Researcher: The target is a hemerythrin domain-containing protein from an unclassified Streptomyces.

Target sequence: MAHTMFQREFGLMPALVRGVDPGDQERRRTVAEHIEIVTAPFLKHLHAGDTYLMPKLLQRARPQQHEMIRTAAGHLTQMETVTSDLLAVLGEWRLNGTSGHRLADFLDDLVARVKVHADLMEEHLIPLFDEHITTTEWVEMIGTEAAGMPTRIMPVSFGMMMYEADPALIDGMFAGMPADVRLVLKEVASKAFAAHSTTVHGTAAPPRARAGDQGARRAE

Starting nanobody, numbered sequentially along the chain: QVQLVESGGGLVQPGGSLRLSCAASGFISLILTVGWYRQAPGKQRELVARFTLPIFEYYADSVKGRFTISGDNAKNTVYLQMNSLKPEDTAVYYCNAQAVSPDDPDRVYDYWGQGTQVTVSS

Co-folded model of the target and the binder:
Amino acid sequence: MAHTMFQREFGLMPALVRGVDPGDQERRRTVAEHIEIVTAPFLKHLHAGDTYLMPKLLQRARPQQHEMIRTAAGHLTQMETVTSDLLAVLGEWRLNGTSGHRLADFLDDLVARVKVHADLMEEHLIPLFDEHITTTEWVEMIGTEAAGMPTRIMPVSFGMMMYEADPALIDGMFAGMPADVRLVLKEVASKAFAAHSTTVHGTAAPPRARAGDQGARRAE
Amino acid sequence: QVQLVESGGGLVQPGGSLRLSCAASGFISLILTVGWYRQAPGKQRELVARFTLPIFEYYADSVKGRFTISGDNAKNTVYLQMNSLKPEDTAVYYCNAQAVSPDDPDRVYDYWGQGTQVTVSS
């Protein structure tokens, strides 16, 4: 769920950056802010995976699965490094408009890394997480991520995540929340995402990361 | 407009218990975070306990295991159950909520109650 959201948003970013006209400070600021909104939760997600989940998985999984888990953990470490370097370049671009080409190149590299990692997760790691990571541990990890999130970006962040997600999965994750609260959350999140996406991408319905690709892949 | 009203403060002996209530009133909003801060005379206001959507609870180390945050969604009320109270818990306790309206989802509003005094004294 979160990986699909990151794949979509990061995948759209290189073109966003390359499309900013020289001298258009307002557009540069809008695009830079969008990248920061996606990247901050992404770094927290990577860090939580690397420091909380992967060690638990290594401790609990069978030895023949360890090499694959270490490969996935290596992806997280590498993506943390690339993302940190990207944020430095983003700061330069936001401040003075320089290094936009470098920023777009970092984003291209990150997009490729996210795809490789997501494919490994979907093909091999999800069953291991389902088997070895408890609901309580998932809640603890997500709570740690949420504790560092500025509340002002929470509506858009929920909207970005829910835009890609299976509605049944969303309902399951929030089943403990009162139904009236869930309904208001869905309305707030949907409106926040639609407005933000229209400003950033020119549409409330940007291309989805996987819906069309999954159908095409099964035809093979 | 959301208004927060605290109640339940008072004077209690060490080891005693109090339950603070914070009732929200006004137009329908989505509460993103709600919690309790406290401020003792001459000290900075500090976060005591906070609930963050959808299910996350935070407690300051000084109150863990003694204080519990909970809610009643039907009454738009949040509670702070304070057990095993100590003289160092003496402070004015403030309710805080951060909320967003479906009509303006880009804007998060920050609401504070007026505070309720808790005094723990022999």
């Amino acid at each position: 769920m979160a990986h699909t959201m990151f794949q979509r948003e990061f995948g759209l970013m290189p073109a966003l950056v390359r499309g900013v006209d020289p001298g258009d400070q307002e557009r540069r600021r809008t695009v830079a802010e969008h990248i920061e909104i996606v990247t901050a939760p992404f770094l927290k997600h990577l860090h939580a995976g690397d420091t909380y989940l992967m060690p638990k998985l290594l401790q609990r999984a069978r030895p023949q699965q360890h090499e694959m888990i270490r490969t996935a953990a290596g992806h997280l470490t590498q993506m943390e490094t690339v993302t940190s370097d990207l944020l430095a370049v983003l700061g330069e671009w936001r401040l003075n408009g320089t290094s936009g080409h470098r920023l777009a190149d970092f984003l291209d590299d990150l997009v490729a890394r996210v795809k490789v990692h997501a494919d490994l997760m979907e093909e091999h790691l999800i069953p291991l997480f389902d088997e070895h990571i408890t609901t309580t541990e998932w809640v603890e990890m997500i709570g740690t991520e949420a504790a560092g999130m500025p509340t002002r970006i929470m509506p858009v962040s929920f909207g970005m995540m829910m835009y890609e997600a299976d509605p049944a999965l969303i309902d399951g994750m929030f089943a403990g929340m009162p139904a009236d609260v869930r309904l208001v959350l869905k309305e707030v999140a949907s409106k926040a995402f639609a407005a933000h996406s229209t400003t950033v991408h020119g549409t409330a319905a940007p291309p989805r990361a996987r819906a069309g690709d999954q159908g095409a892949r099964r035809a093979e | 407009q959301v208004q927060l009203v605290e109640s339940g403060g008072g004077l209690v002996q060490p080891g005693g218990s109090l339950r603070l209530s914070c009732a929200a009133s006004g137009f329908i909003s989505l509460i993103l975070t709600v919690g309790w801060y406290r401020q003792a005379p001459g000290k900075q206001r500090e976060l005591v306990a906070r609930f963050t959507l959808p299910i996350f609870e935070y407690y300051a180390d000084s109150v863990k295991g003694r204080f519990t945050i909970s809610g009643d969604n039907a009454k738009n009320t949040v509670y702070l159950q304070m057990n095993s109270l100590k003289p160092e818990d003496t402070a004015v306790y403030y309710c805080n909520a951060q909320a967003v309206s479906p009509d303006d989802p880009d804007r998060v509003y920050d609401y504070w109650g007026q505070g309720t005094q808790v005094t723990v004294s022999s």

Modeller: All structures and binding outcomes here are computed predictions, not measurements.

Researcher: The first trial is Leu30Asp in the binder's CDR1, where leucine lies against target Val184, Leu185 and Val188. What happens?

Modeller: Predicted binding is greatly reduced, and no reliable pose emerges. This greasy helix face probably cannot repay the cost of stripping water from a charged aspartate.

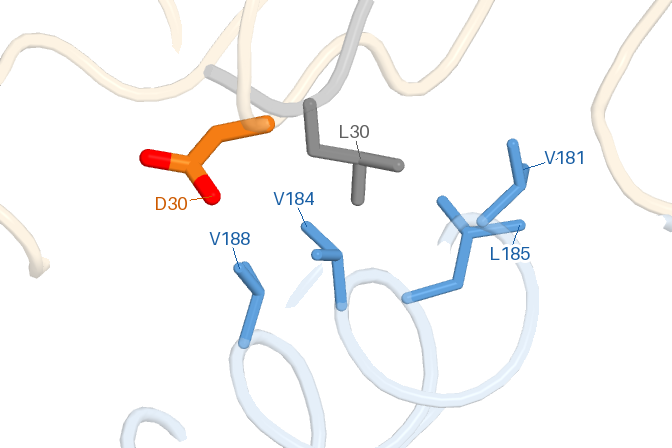
Leu30Asp, with the old side chain gray, the new one orange, and target Val181, Val184, Leu185 and Val188 blue. Here and below, any dashes link polar atoms that lie close in one sampled model; the text follows the consensus of the predictions, so the two can differ.

Researcher: What about Leu30Phe/Phe56His? In CDR2, Phe56 rests on target Val139, Ile142 and Gly143.

Modeller: It ranks far lower, with no convincing placement. Phenylalanine might crowd its site, or histidine might be too polar for its own; the pair cannot separate these explanations.

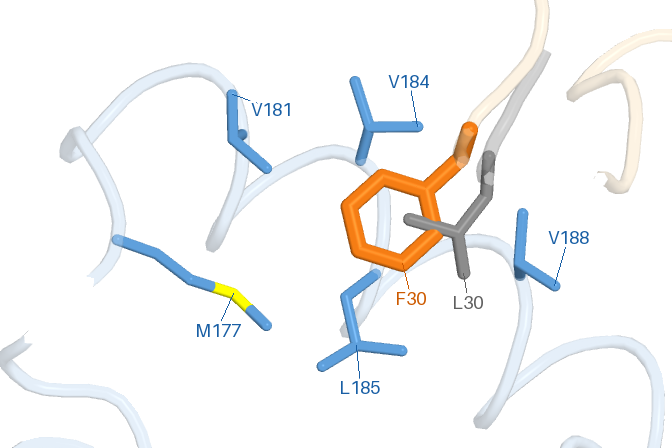
Leu30Phe beside target Met177, Val181, Val184, Leu185 and Val188.

Researcher: Leu53Thr/Ser101Gly replaces a CDR2 leucine touching target Met177 and a CDR3 serine grazing target Val188.

Modeller: That is predicted to impair binding severely, leaving the pose uncertain. Threonine offers less hydrophobic reach and glycine may loosen CDR3, so either could be responsible.

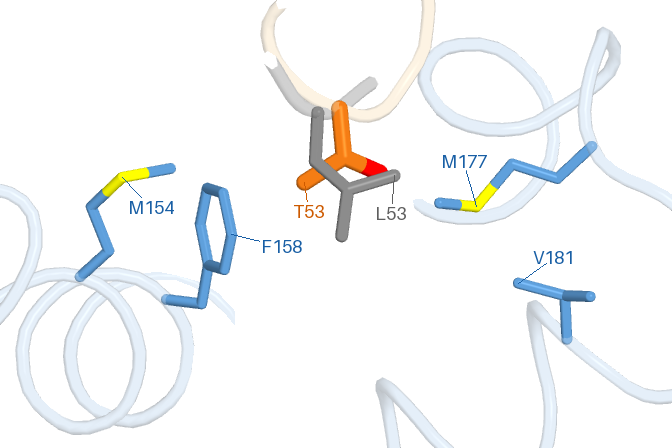
Leu53Thr with target Met154, Phe158, Met177 and Val181.

Researcher: And Leu30Pro/Asp103Thr? The leucine sits on that hydrophobic helix, while Asp103 in CDR3 has no lasting target contact.

Modeller: The pair comes out far behind in the prediction, without a dependable pose. Proline could distort CDR1, though its effect isn't isolated.

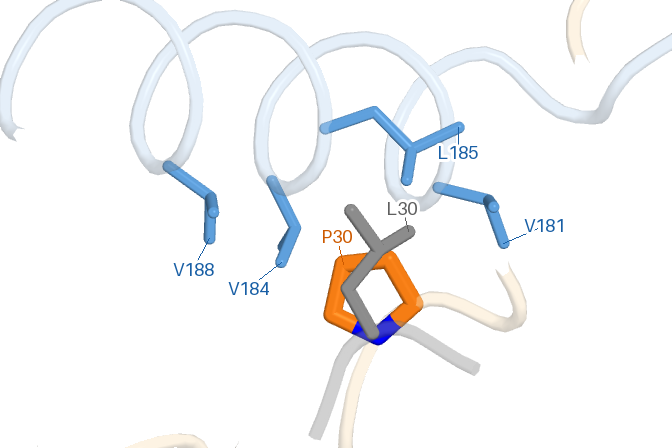
Leu30Pro near target Val181, Val184, Leu185 and Val188.

Researcher: In Thr52Tyr/Ser101Phe, the old residues only brush the target, at Met154 and Val188 respectively. How does it fare?

Modeller: It ranks lower. Tyr52 reaches target Ala146 and Ala147, while Phe101 stays marginal. Despite some gains elsewhere, binder Leu30, Leu32 and Pro54 lose target Val184, Met154 and Phe174 respectively, suggesting that the added bulk shifts the fit.

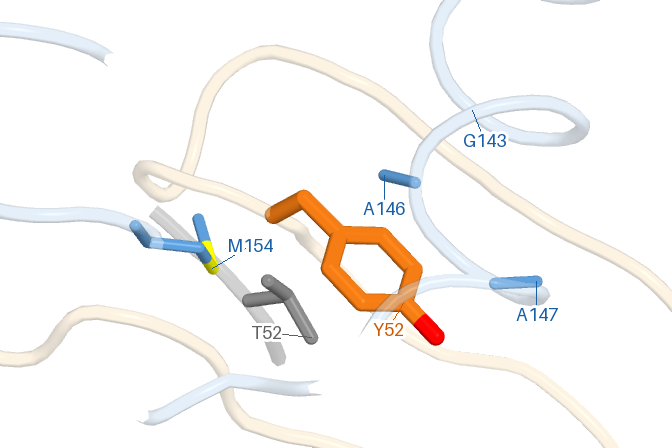
Thr52Tyr with target Gly143, Ala146, Ala147 and Met154.

Researcher: Asp103Glu lengthens the CDR3 acid that has no regular partner on the target.

Modeller: Predicted binding is essentially unchanged. Glutamate finds no steady partner either, which may be why the extra length matters little.

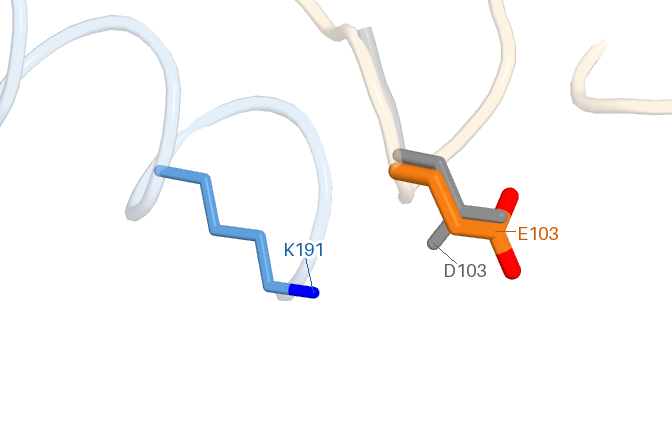
Asp103Glu near target Lys191.

Researcher: Next is Ile55Leu/Phe56Trp/Gln98Glu/Pro102Leu. Ile55 skims target Val139, and Phe56 covers its patch around target Ile142. In CDR3, Gln98 hydrogen-bonds to target Thr151, and Pro102 meets target Val184, Glu187 and Val188.

Modeller: It ranks about level with the baseline. Trp56 spreads onto target Ala146, Phe158 and Met173, Leu55 also meets Met173, and Glu98 keeps the hydrogen bond. Leu102 makes only glancing contact, so gains in CDR2 may offset a loss in CDR3.

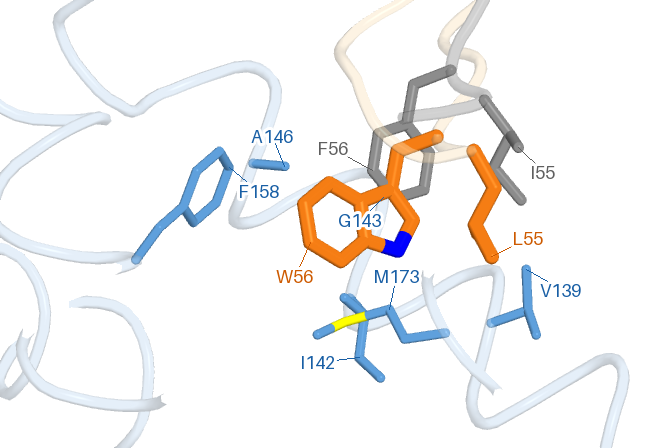
Phe56Trp/Ile55Leu with target Val139, Ile142, Gly143, Ala146, Phe158 and Met173.

Researcher: What does Ile55Leu do alone, given isoleucine's faint contact with target Val139?

Modeller: The prediction hardly moves. Leucine has no consistent contact here, so the position seems peripheral in this pose. The starting design remains the baseline.

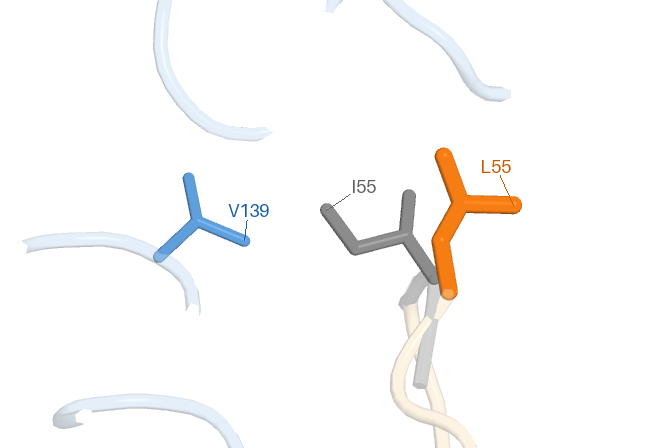
Ile55Leu beside target Val139.

Researcher: Glu57Lys reverses a charge in CDR2, where glutamate makes no stable target contact.

Modeller: This change is predicted to improve binding and joins the baseline. Lys57 lightly touches target Glu140, Gly143 and Thr144, so it may replace repulsion from Glu140 with attraction, which needs no tight contact. Packing also rearranges: target Met154 passes from binder Leu32 to Thr33 and Thr52, and target Phe174 from binder Pro54 to Leu53.

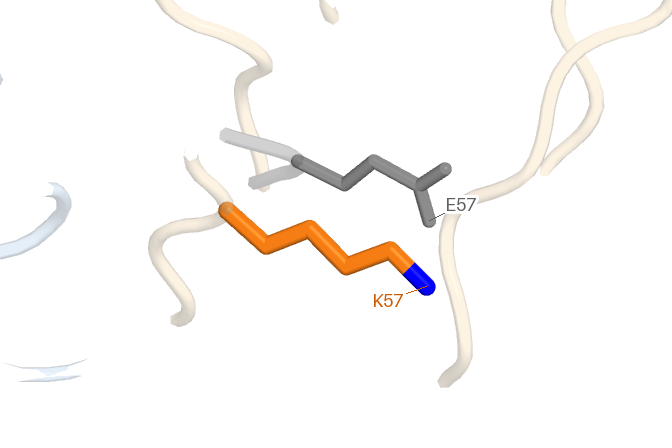
Glu57Lys, with no target residue close enough to be drawn.

Researcher: Then comes Thr52Val/Phe56Trp/Tyr58Leu/Gln98Glu. Thr52 now touches target Ala146 and Met154, and Phe56 meets target Val139, Ile142, Met173 and Phe174. Tyr58 lies on target Ala147, and Gln98 bonds to target Thr151.

Modeller: The set comes out ahead in the prediction, and all of it carries forward. Val52 sits against target Ala147 and Met154, while Leu58 and Glu98 keep their predecessors' partners. Trp56 spans target Gly143, Ala146, Ala147, Phe158, Met173 and Phe174, where the small helix residues plausibly leave room for its broad ring. No single change earns the credit, especially since Trp56 and Glu98 also appeared in a neutral trial.

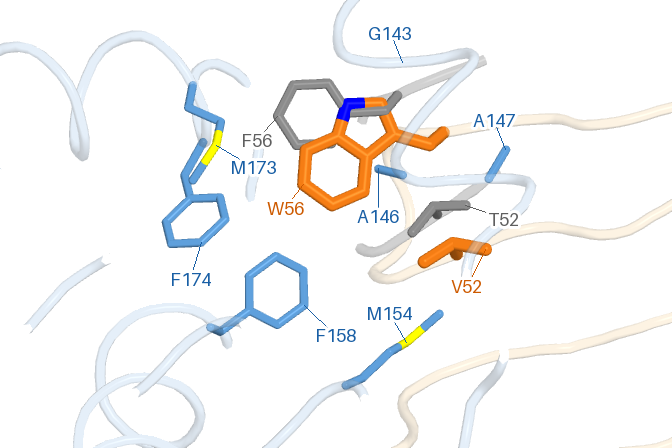
Phe56Trp/Thr52Val with target Gly143, Ala146, Ala147, Met154, Phe158, Met173 and Phe174.

Researcher: How about Pro54Gly/Pro102Val? Pro54 leans on target Pro178. Pro102 contacts target Glu187 and Val188, with a backbone hydrogen bond to Lys191.

Modeller: Predicted binding is improved, making this the baseline. Gly54 has no steady contact, and Val102 nestles against target Glu187, Val188 and Lys191. Binder Trp56 gains target Met177, and framework Asn73 meets target Pro178. Removing the prolines may let the loops settle, though either change could dominate.

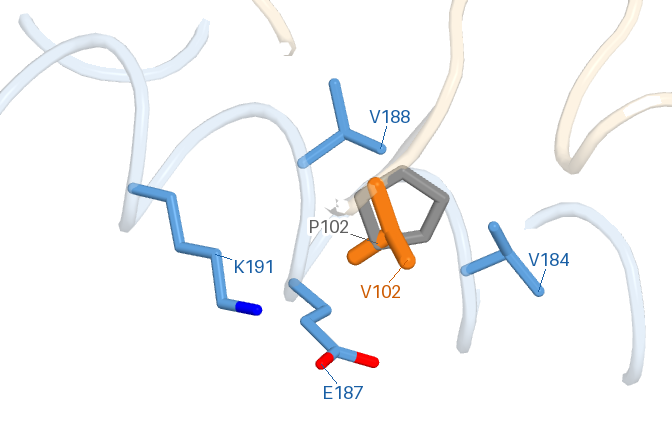
Pro102Val beside target Val184, Glu187, Val188 and Lys191.

Researcher: Arg50Asn/Leu58Phe alters CDR2. Arg50 hydrogen-bonds to target Thr151 and the backbone of Ala147 and Met149, and Leu58 touches that same alanine.

Modeller: It falls behind in the prediction. Asn50 loses hold of the target, probably being too short to reproduce arginine's bonds. Phe58 keeps target Ala147, but Trp56 loses both that residue and target Met177, so the new ring may contribute too.

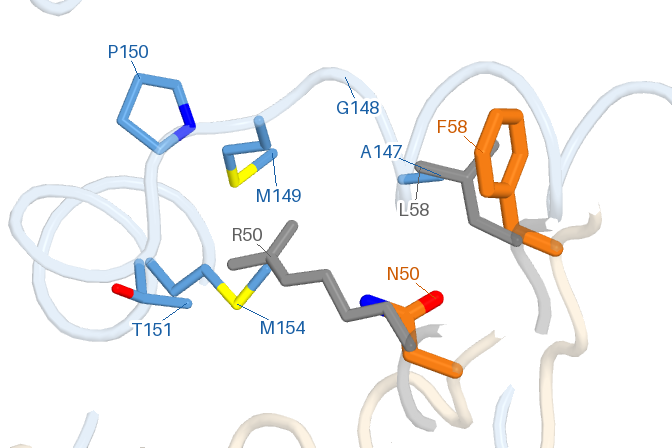
Arg50Asn/Leu58Phe with target Ala147, Gly148, Met149, Pro150, Thr151 and Met154.

Researcher: Consider Leu30Phe/Ile55Ala/Arg107Ile/Val108Phe. Leu30 now covers target Val181, Val184 and Leu185, and Ile55 meets target Phe174, Gly176 and Met177. In CDR3, Arg107 has no settled partner and Val108 touches target Thr151.

Modeller: Predicted binding is about the same, so the baseline stays. Phe30 keeps leucine's partners, Ala55 retains only target Met177, Ile107 remains free, and Phe108 moves onto target Arg152 and Pro155. Gains and losses may cancel. Phe30 appears tolerable here, so its earlier setback may reflect His56 or the different surrounding sequence.

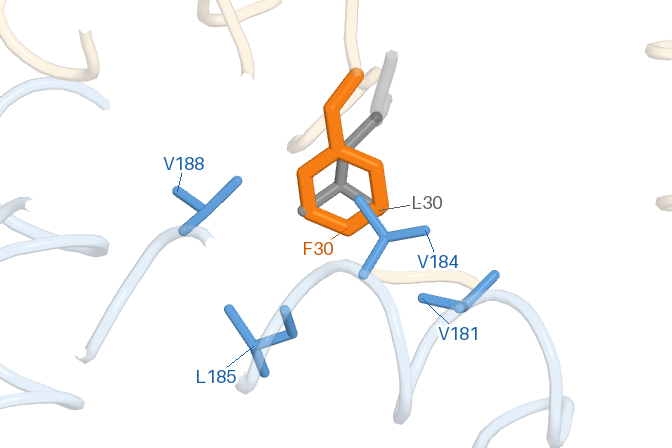
Leu30Phe with target Val181, Val184, Leu185 and Val188.

Researcher: What of Leu32Ile/Leu58Phe? Leu32 in CDR1 rests against target Thr151 and Pro155, and Leu58 against target Ala147.

Modeller: Predicted binding is reduced. Both replacements keep those partners, yet Trp56 again loses target Ala147 and Met177. That recurrence suggests Phe58 disturbs the tryptophan, although it never appears alone.

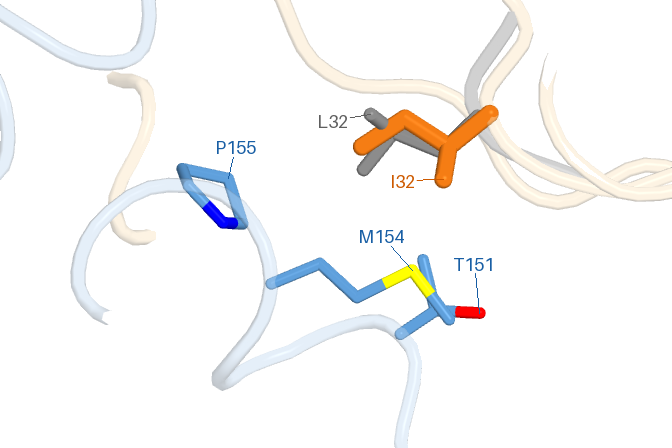
Leu32Ile beside target Thr151, Met154 and Pro155.

Researcher: Leu32Ile/Arg50Lys/Val52Lys/Trp56Met replaces that same CDR1 leucine, the hydrogen-bonding arginine, the valine on target Ala147 and Met154, and the tryptophan stretching from target Gly143 to Met177. Where does it land?

Modeller: It ranks far below the baseline. Ile32 adds target Met154, and Lys52 bonds to the backbone of target Met149. However, Lys50 merely grazes target Ala147, and Met56 holds only target Ala146 and Ala147. Losing arginine's bonds and tryptophan's broad surface likely outweighs the additions; positive charge alone seems no substitute for arginine's shape.

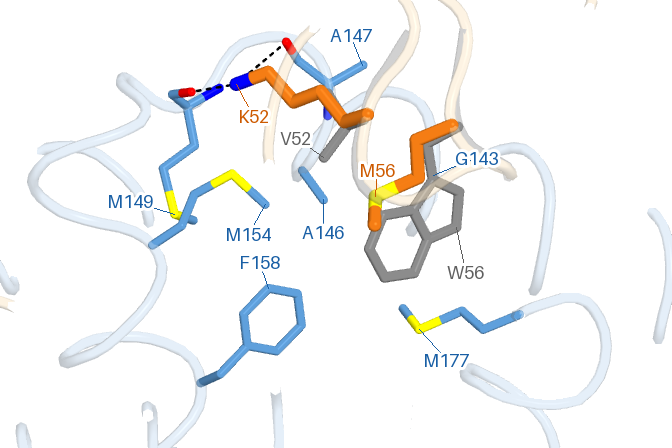
Trp56Met/Val52Lys with target Gly143, Ala146, Ala147, Met149, Met154, Phe158 and Met177.

Researcher: Which design is best overall?

Modeller: The one carrying Thr52Val/Pro54Gly/Phe56Trp/Glu57Lys/Tyr58Leu/Gln98Glu/Pro102Val. It ranks far higher than the start and has a confidently predicted interface.

Final sequence: QVQLVESGGGLVQPGGSLRLSCAASGFISLILTVGWYRQAPGKQRELVARFVLGIWKLYADSVKGRFTISGDNAKNTVYLQMNSLKPEDTAVYYCNAEAVSVDDPDRVYDYWGQGTQVTVSS

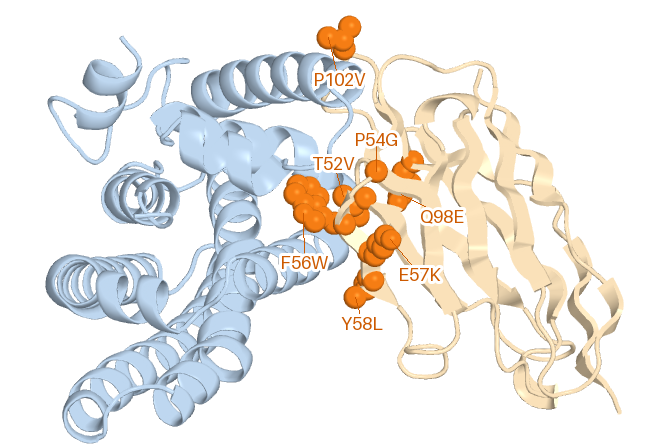
The whole final complex, with the target pale blue, the binder pale orange and side chains that differ from the start as orange spheres.

Researcher: What does this target want from a binder?

Modeller: The predictions favor broad hydrophobic coverage of its helices, led by CDR2. That means tryptophan at binder position 56, reaching target Phe158, Met173 and Phe174, with aliphatic side chains at 52, 53 and 58. Position 30 suits a hydrophobe such as leucine against target Val181, Val184 and Leu185. Glycine at 54 and valine at 102 are favored together over prolines.

Among polar residues, they favor binder Arg50 bonding to the target's backbone and Thr151, glutamine or glutamate at 98 bonding to that threonine, and lysine at 57 near target Glu140. They argue against aspartate or proline at 30, asparagine or lysine at 50, tyrosine or lysine at 52, threonine at 53, histidine or methionine at 56, and phenylalanine at 58. Of these warnings, only Leu30Asp rests on an isolated change.